# A minibinder on the helical surface of a transcriptional regulator

The starting design is a 94-residue minibinder that rests against a helical stretch of its target, a transcriptional regulator, possibly just one domain of that protein.

Target sequence: MTIHTYTDLPLVDRAAFELACARHGFAPMQFDIRGEADPNDPEHGDMLIVRRGAWAQAYRIDARGQWLRQFEVDLNGRFFRQAPHA

Starting design: MDELERRMVRLARRAMKKALRRRYPGASEEELRARERYYVNRLKERLAEPGLTPEEKFLLFLVYAEDFGLDPAEPENREDLGYVLREYARRRRQ

Predicted complex (target, then binder):
């Protein structure tokens, strides 16, 4: 299955994403989620690009939802908490 | 909402009450109740989506149970959890 936007994610992934955001003090609406093919590594499937403001991280989509574990590491760390100063 | 879903929501709500107090120890009772209401309503909305298979409903419940730390050994959860597991097994066979 090809993922282009957030609504293409499975229901359980969407629920887990929302809950993870809330646990770490983020509103889910702060993120823009987009799927992209990885031309350099097509045998491992598509990439999911998750952006908050100036900060974007790429995760590999898999059937077991492991991208959410990696996403939560970034939520708990500093990656999405960096201030976007002009 | 059917009886399976009602029991899923009841289990999750009990877990939410406990988890939110641990997460926000300085929060007022009003704030805790508002957060609980938000999560309960979101779960109900997701369970009400049309066309969910029994497996999808169960997996959704497990996501909430894990997030809020539902303790399956707690006596208060025993009857509801037993119903949920038995009813899920029954529906999956159909």
């Amino acid at each position: 299955m090809t993922i282009h936007t957030y609504t293409d994610l499975p229901l359980v992934d969407r629920a887990a994403f929302e809950l993870a955001c809330a646990r770490h003090g983020f509103a889910p609406m702060q993120f823009d989620i987009r799927g992209e093919a990885d031309p350099n590594d097509p045998e491992h499937g598509d990439m999911l690009i998750v952006r908050r403001g100036a900060w974007a991280q790429a995760y590999r989509i898999d059937a077991r939802g492991q991208w959410l574990r990696q996403f939560e590491v970034d939520l708990n760390g500093r990656f999405f908490r960096q201030a976007p100063h002009a | 909402m059917d009886e399976l879903e009602r029991r899923m929501v009841r289990l999750a709500r009990r877990a939410m009450k406990k988890a939110l107090r641990r997460r926000y120890p300085g929060a007022s009772e009003e704030e805790l109740r508002a957060r609980e209401r938000y999560y309960v309503n979101r779960l109900k909305e997701r369970l009400a989506e049309p066309g969910l298979t029994p497996e999808e409903k169960f997996l959704l419940f497990l996501v909430y149970a894990e997030d809020f730390g539902l303790d399956p050994a707690e006596p208060e959860n025993r009857e509801d959890l037993g119903y949920v597991l038995r009813e899920y097994a029954r529906r999956r066979r159909q």

The binder's third helix lays V63, Y64, D67 and F68 over a hydrophobic patch formed by target A15, A16 and L19. Binder Y39 touches target L19 and A22, and binder L52 touches target L11. Salt bridges flank this patch, joining binder R42 and R46 to target E18, binder E49 to target R14, and binder D67 to target R23. The binder also has an R23 of its own.

All structures and binding outcomes here are computed rather than measured. Each trial makes one substitution in the parent, meaning the best design so far.

## Helices 1 and 2

Binder R46, in helix 2, lies against target A15 and pairs with E18, but also sits near the positive R14. Would R46H disrupt binding to the target?

No, it greatly enhances predicted binding, and this variant becomes the parent. H46 contacts target L11 and A15 and hydrogen-bonds to E18. Elsewhere, binder L60 meets target L11, and the two R23 charges are no longer close. The ring probably fits this site better while easing repulsion from target R14.

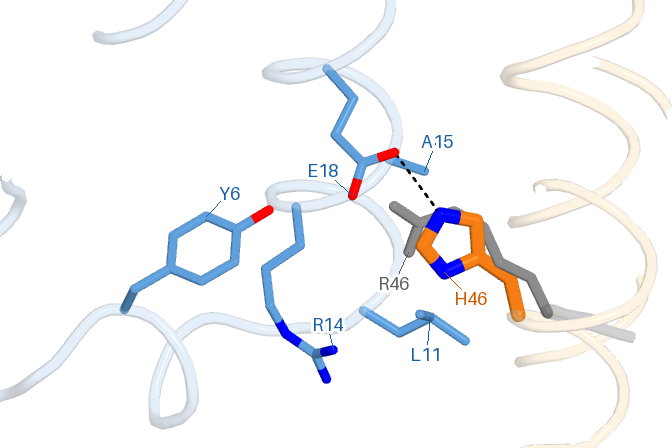
R46H, with the old side chain in gray, the new one in orange, and target Y6, L11, R14, A15 and E18 in blue. These views use one predicted model apiece and draw its polar contacts as dashes; the text goes by what most predictions agree on, which may be fewer bonds.

Binder R42, also in helix 2, forms a salt bridge with target E18. How does the R42M variant stack up against the parent on binding?

Roughly level in the prediction, so the parent stays. M42 rests against target E18 and L19, and the two R23 charges draw close again. The added packing may offset the lost salt bridge.

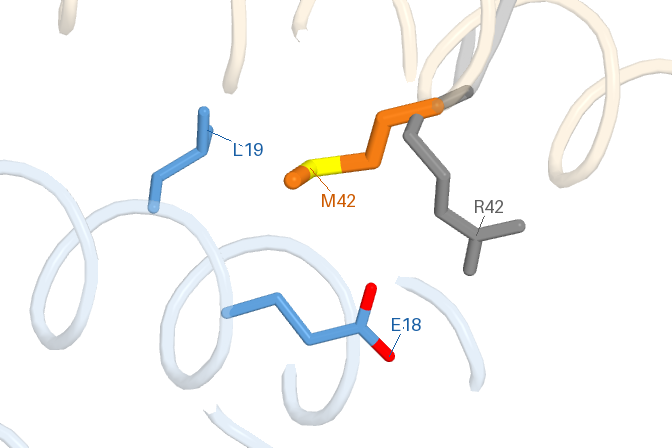
R42M beside target E18 and L19.

Binder R23, in helix 1, leans on target R23. Would R23L make the binder better?

Probably not; its predicted binding is far worse. The leucine makes no lasting contact with the target, which suggests that arginine's long reach is useful here.

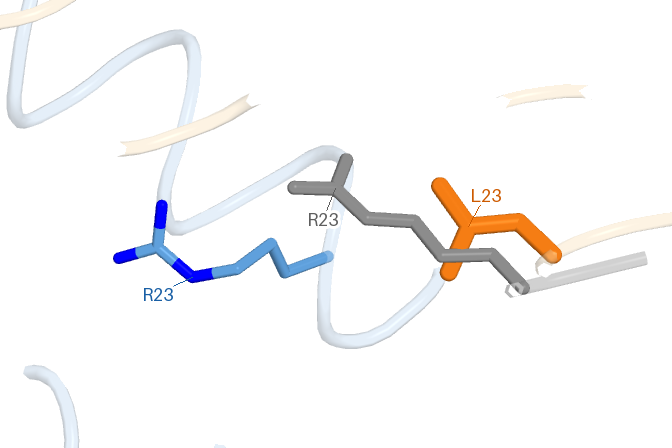
Binder R23L with target R23.

Binder H46 touches target L11 and A15 and hydrogen-bonds to E18. In deciding which designs to keep, should we expect the H46I variant to bind worse than the parent?

Yes, it is predicted to bind far worse. The variant cannot be placed reliably on the target, so there are no contacts to explain the loss. One possibility is that isoleucine, branched close to the backbone, fits poorly where a flat ring sits well.

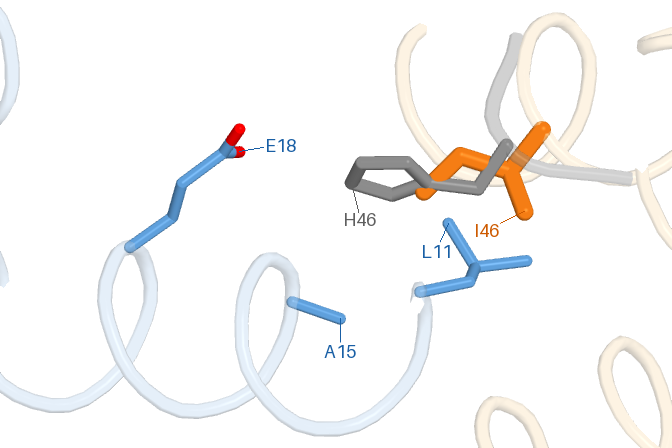
H46I laid onto the parent's pose, with target L11, A15 and E18.

Binder Y39, in helix 2, covers target L19 and A22. Which direction does affinity for the target move with Y39H?

Upward, by prediction, and Y39H joins R46H in the parent. H39 only grazes target L19 and A22, while binder Y24 gains a hydrogen bond to the backbone of A22 and the two R23 charges move closer. The smaller ring may let its neighbors settle differently, though its own contacts do not explain the gain.

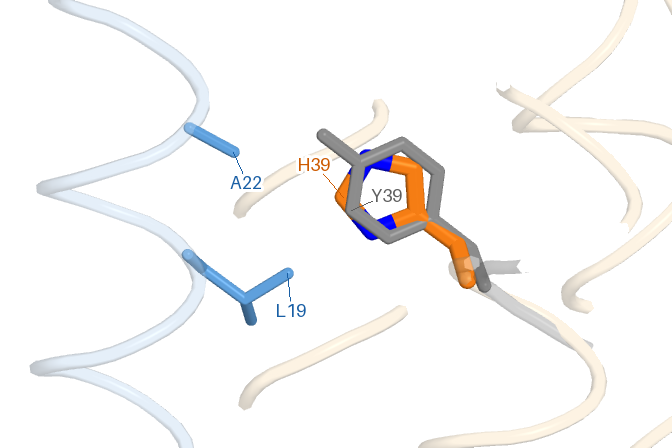
Y39H beside target L19 and A22.

## Around the target's arginines

Binder E49, in the loop after helix 2, makes a salt bridge with target R14. Would E49D disrupt binding?

Yes, modelled binding is severely disrupted. D49 keeps the negative charge but has no stable contact with the target. Aspartate is one methylene shorter than glutamate and probably cannot reach target R14.

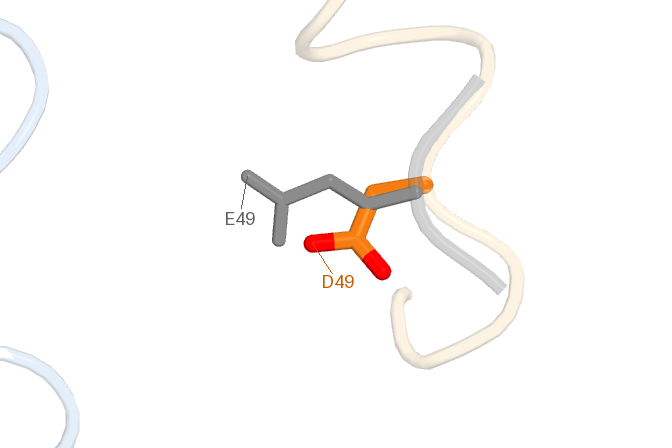
E49D with the parent laid onto the new pose and no target residue near enough to draw.

Binder D67, in helix 3, touches target L19 and forms a salt bridge with target R23. How does the D67Y variant compare with the parent?

It falls behind in predicted binding. Y67 lies against both target residues, but the salt bridge is gone, as is the hydrogen bond from binder Y24 to target A22. Aromatic packing seems a poor replacement for the charge pair.

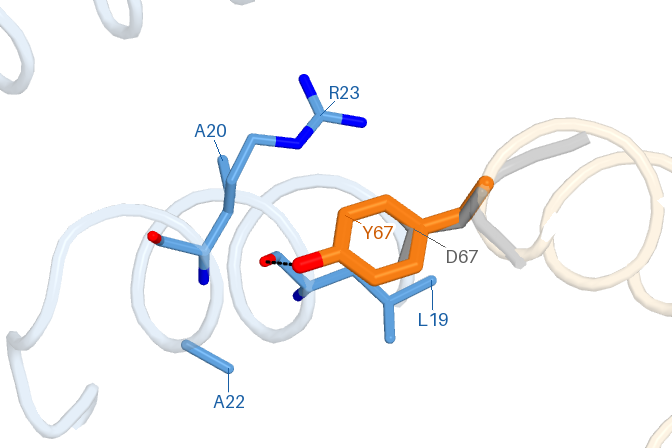
D67Y among target L19, A20, A22 and R23.

Would D67E, at the same contact with target L19 and R23, make the binder better?

Probably not; predicted binding looks unchanged, and the parent keeps D67. E67 touches both residues and retains the salt bridge, supporting the idea that negative charge matters here. Binder Y24 again loses its hydrogen bond, so that bond appears dispensable in this variant.

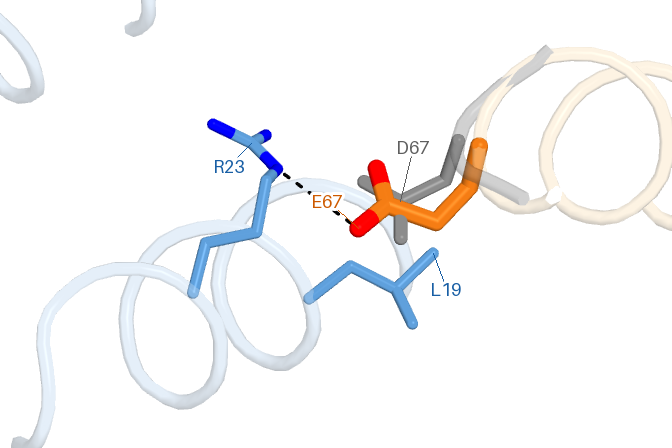
D67E beside target L19 and R23.

In the current parent, binder R23 rests on target R23 with their positive charges close together. Should the R23W variant bind worse than the parent?

Yes, it is expected to bind worse. W23 finds no steady hold on the target, and the bond from binder Y24 to target A22 disappears. Removing the like charge apparently does not make up for losing the contact.

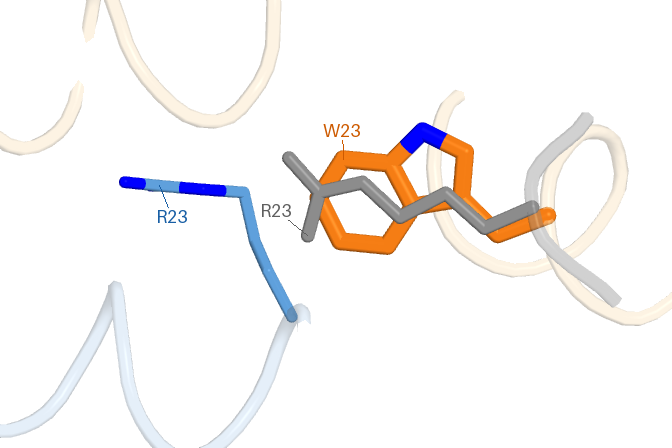
Binder R23W with target R23.

Which way does affinity move when R23Y replaces that same binder arginine lying against target R23?

Predicted affinity moves downward. Y23 also fails to stay in touch with the target, although binder Y24 keeps its hydrogen bond. Leucine, tryptophan and tyrosine all give up arginine's contact, making that the likeliest shared cause.

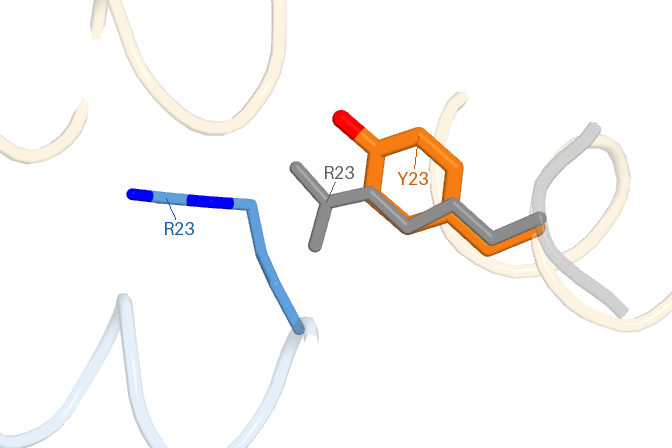
Binder R23Y with target R23.

## The hydrophobic patch

Binder Y64, in helix 3, sits against target L19. Would Y64L disrupt binding?

Yes, computed binding drops sharply. The binder adopts a different pose, with L64 touching target L11 and V12 instead. The tyrosine may help hold helix 3 in position along the target.

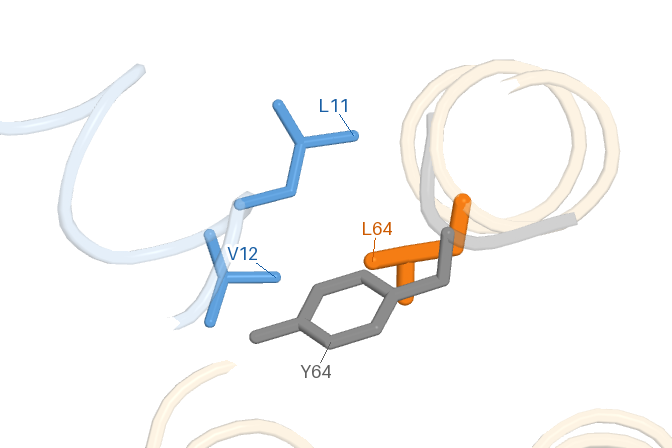
Y64L with the parent laid onto the new pose, beside target L11 and V12.

Next door, binder V63 nestles among target V12, A15 and A16. How does the V63W variant measure up to the parent on binding?

It is predicted to be far behind. Of those partners, W63 keeps only A16. Alanines let a neighboring helix approach closely, and tryptophan is probably too large for the space between.

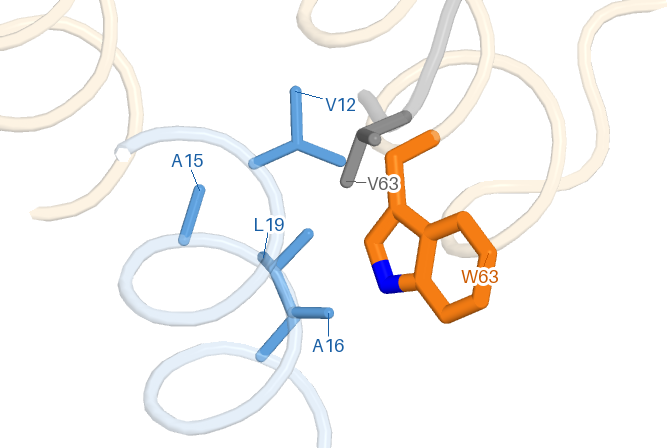
V63W among target V12, A15, A16 and L19.

Back in helix 2, binder H46 contacts target L11 and A15 and hydrogen-bonds to E18. Would H46F make the binder better?

Probably not; modelled binding is about the same, and H46 stays. F46 lacks the hydrogen bond but lies against target L11, R14, A15 and E18. Since histidine and phenylalanine both serve where arginine and isoleucine fare poorly, a flat ring seems to be the useful feature.

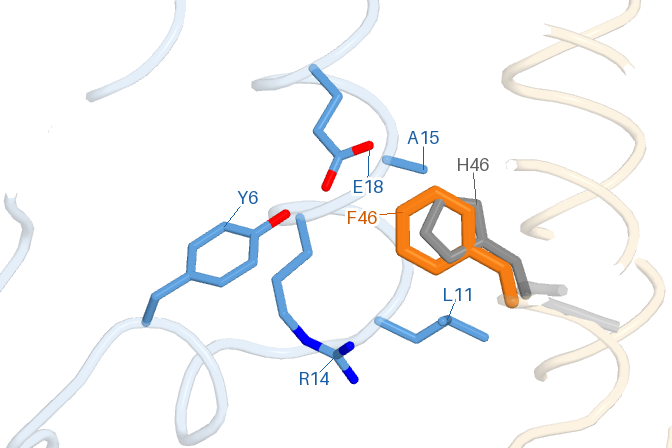
H46F among target Y6, L11, R14, A15 and E18.

The binder's loop residue L52 touches target L11. If we are choosing designs to keep, should we expect the L52Y variant to bind worse than the parent?

No, it is predicted to bind about as well, and the parent is unchanged. Y52 still touches target L11 and adds a hydrogen bond to R14. That bond may bring little because both partners could otherwise bond to water.

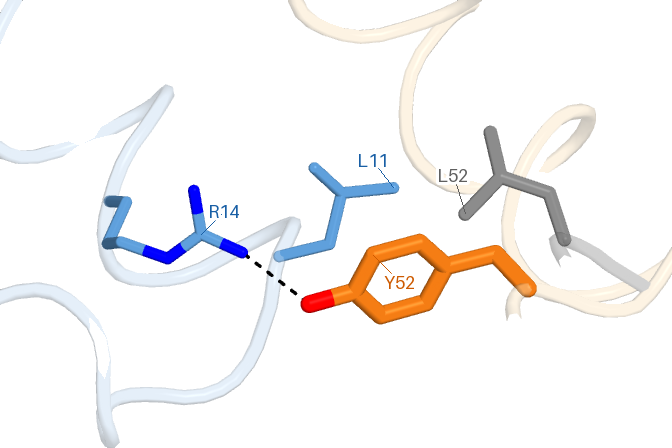
L52Y beside target L11 and R14.

In which direction does affinity move with L52K, at the same contact with target L11?

Nowhere; predicted affinity stays put, and L52 remains. K52 keeps the contact while bringing its positive charge near target R14. Leucine, tyrosine and lysine all offer a carbon surface to target L11, which may be all this position needs.

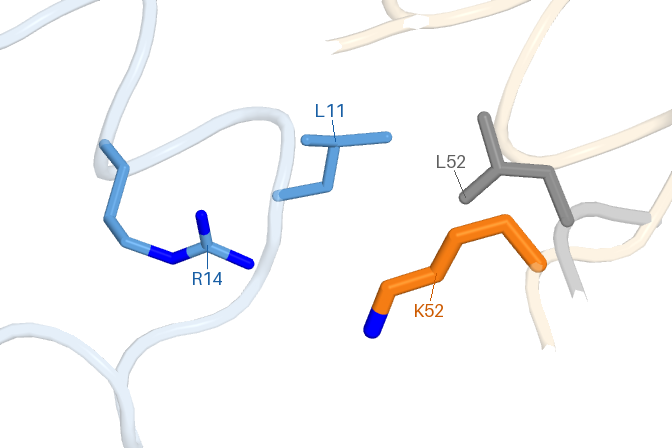
L52K beside target L11 and R14.

Would V63F, replacing the binder valine seated among target V12, A15 and A16, disrupt binding?

Yes, predicted binding is much weaker. F63 reaches target V12 and A16 but, like tryptophan, loses A15. Both results suggest that a bulky ring spoils a close fit.

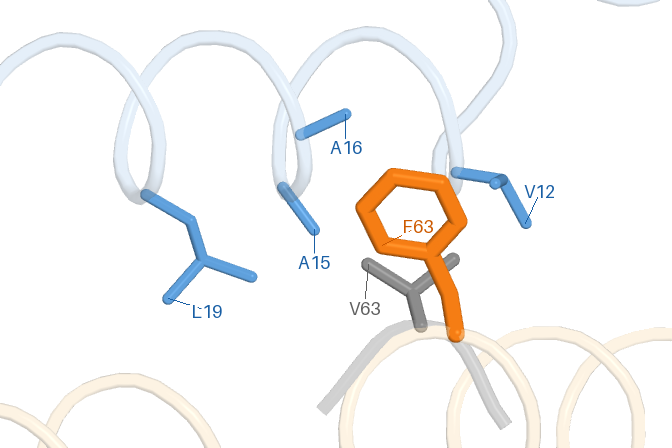
V63F among target V12, A15, A16 and L19.

## The loop and helix 4

Binder E49 pairs its charge with target R14. How does the E49Q variant stack up against the parent?

The two are roughly level in computed binding, so E49 stays. Q49 hydrogen-bonds to target R14. Glutamine keeps glutamate's length without its charge, whereas aspartate keeps the charge without the length, so reach appears to matter more.

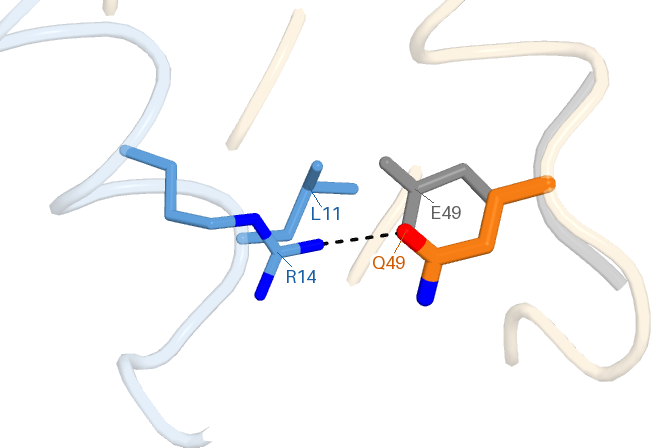
E49Q beside target L11 and R14.

Binder P75, in helix 4, has no regular contact with the target. Would P75E make the binder better?

Probably not; predicted binding looks unchanged, and the substitution is not carried forward. E75 also stays clear of the target, presumably leaving it little influence on the interface.

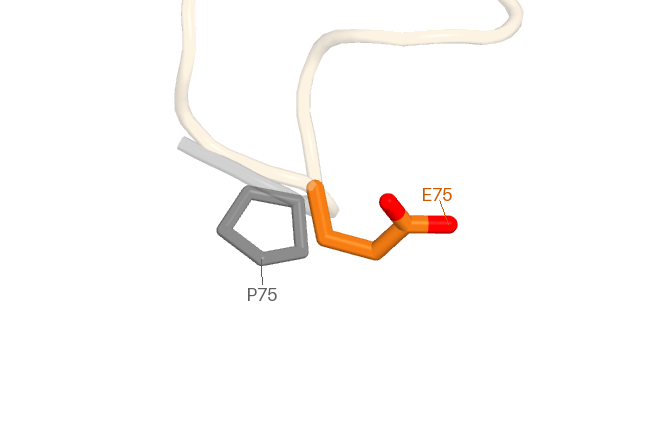
P75E, with no target residue close enough to show.

## The whole interface

The best design overall carries R46H and Y39H. It is predicted to bind far better than the starting design, and its interface is modelled with confidence.

Final design: MDELERRMVRLARRAMKKALRRRYPGASEEELRARERYHVNRLKEHLAEPGLTPEEKFLLFLVYAEDFGLDPAEPENREDLGYVLREYARRRRQ

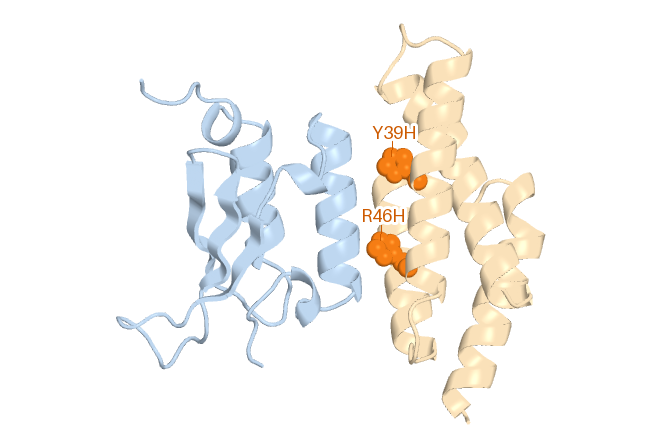
The final complex, with the target in pale blue, the binder in pale orange, and the side chains changed by R46H and Y39H as orange spheres.

The predictions favor a binder that fits closely over target L11, V12, A15, A16 and L19. In helix 3, that means a compact valine at binder position 63 and tyrosine at 64, with L60 and F68 adding contacts that no trial tests directly. In helix 2, they favor a flat ring, histidine or phenylalanine, at 46, and histidine over tyrosine at 39.

Around that patch, they favor a polar side chain at binder position 49 long enough to reach target R14, an acidic one at 67 to pair with target R23, and arginine at binder position 23 despite the like charge opposite. Binder positions 42 and 52 tolerate the substitutions tried, as does 75 outside the interface.

The changes to avoid, by these predictions, are bulky rings at binder position 63, isoleucine or arginine at 46, leucine at 64, the shorter aspartate at 49, tyrosine at 67, and leucine, tryptophan or tyrosine at 23.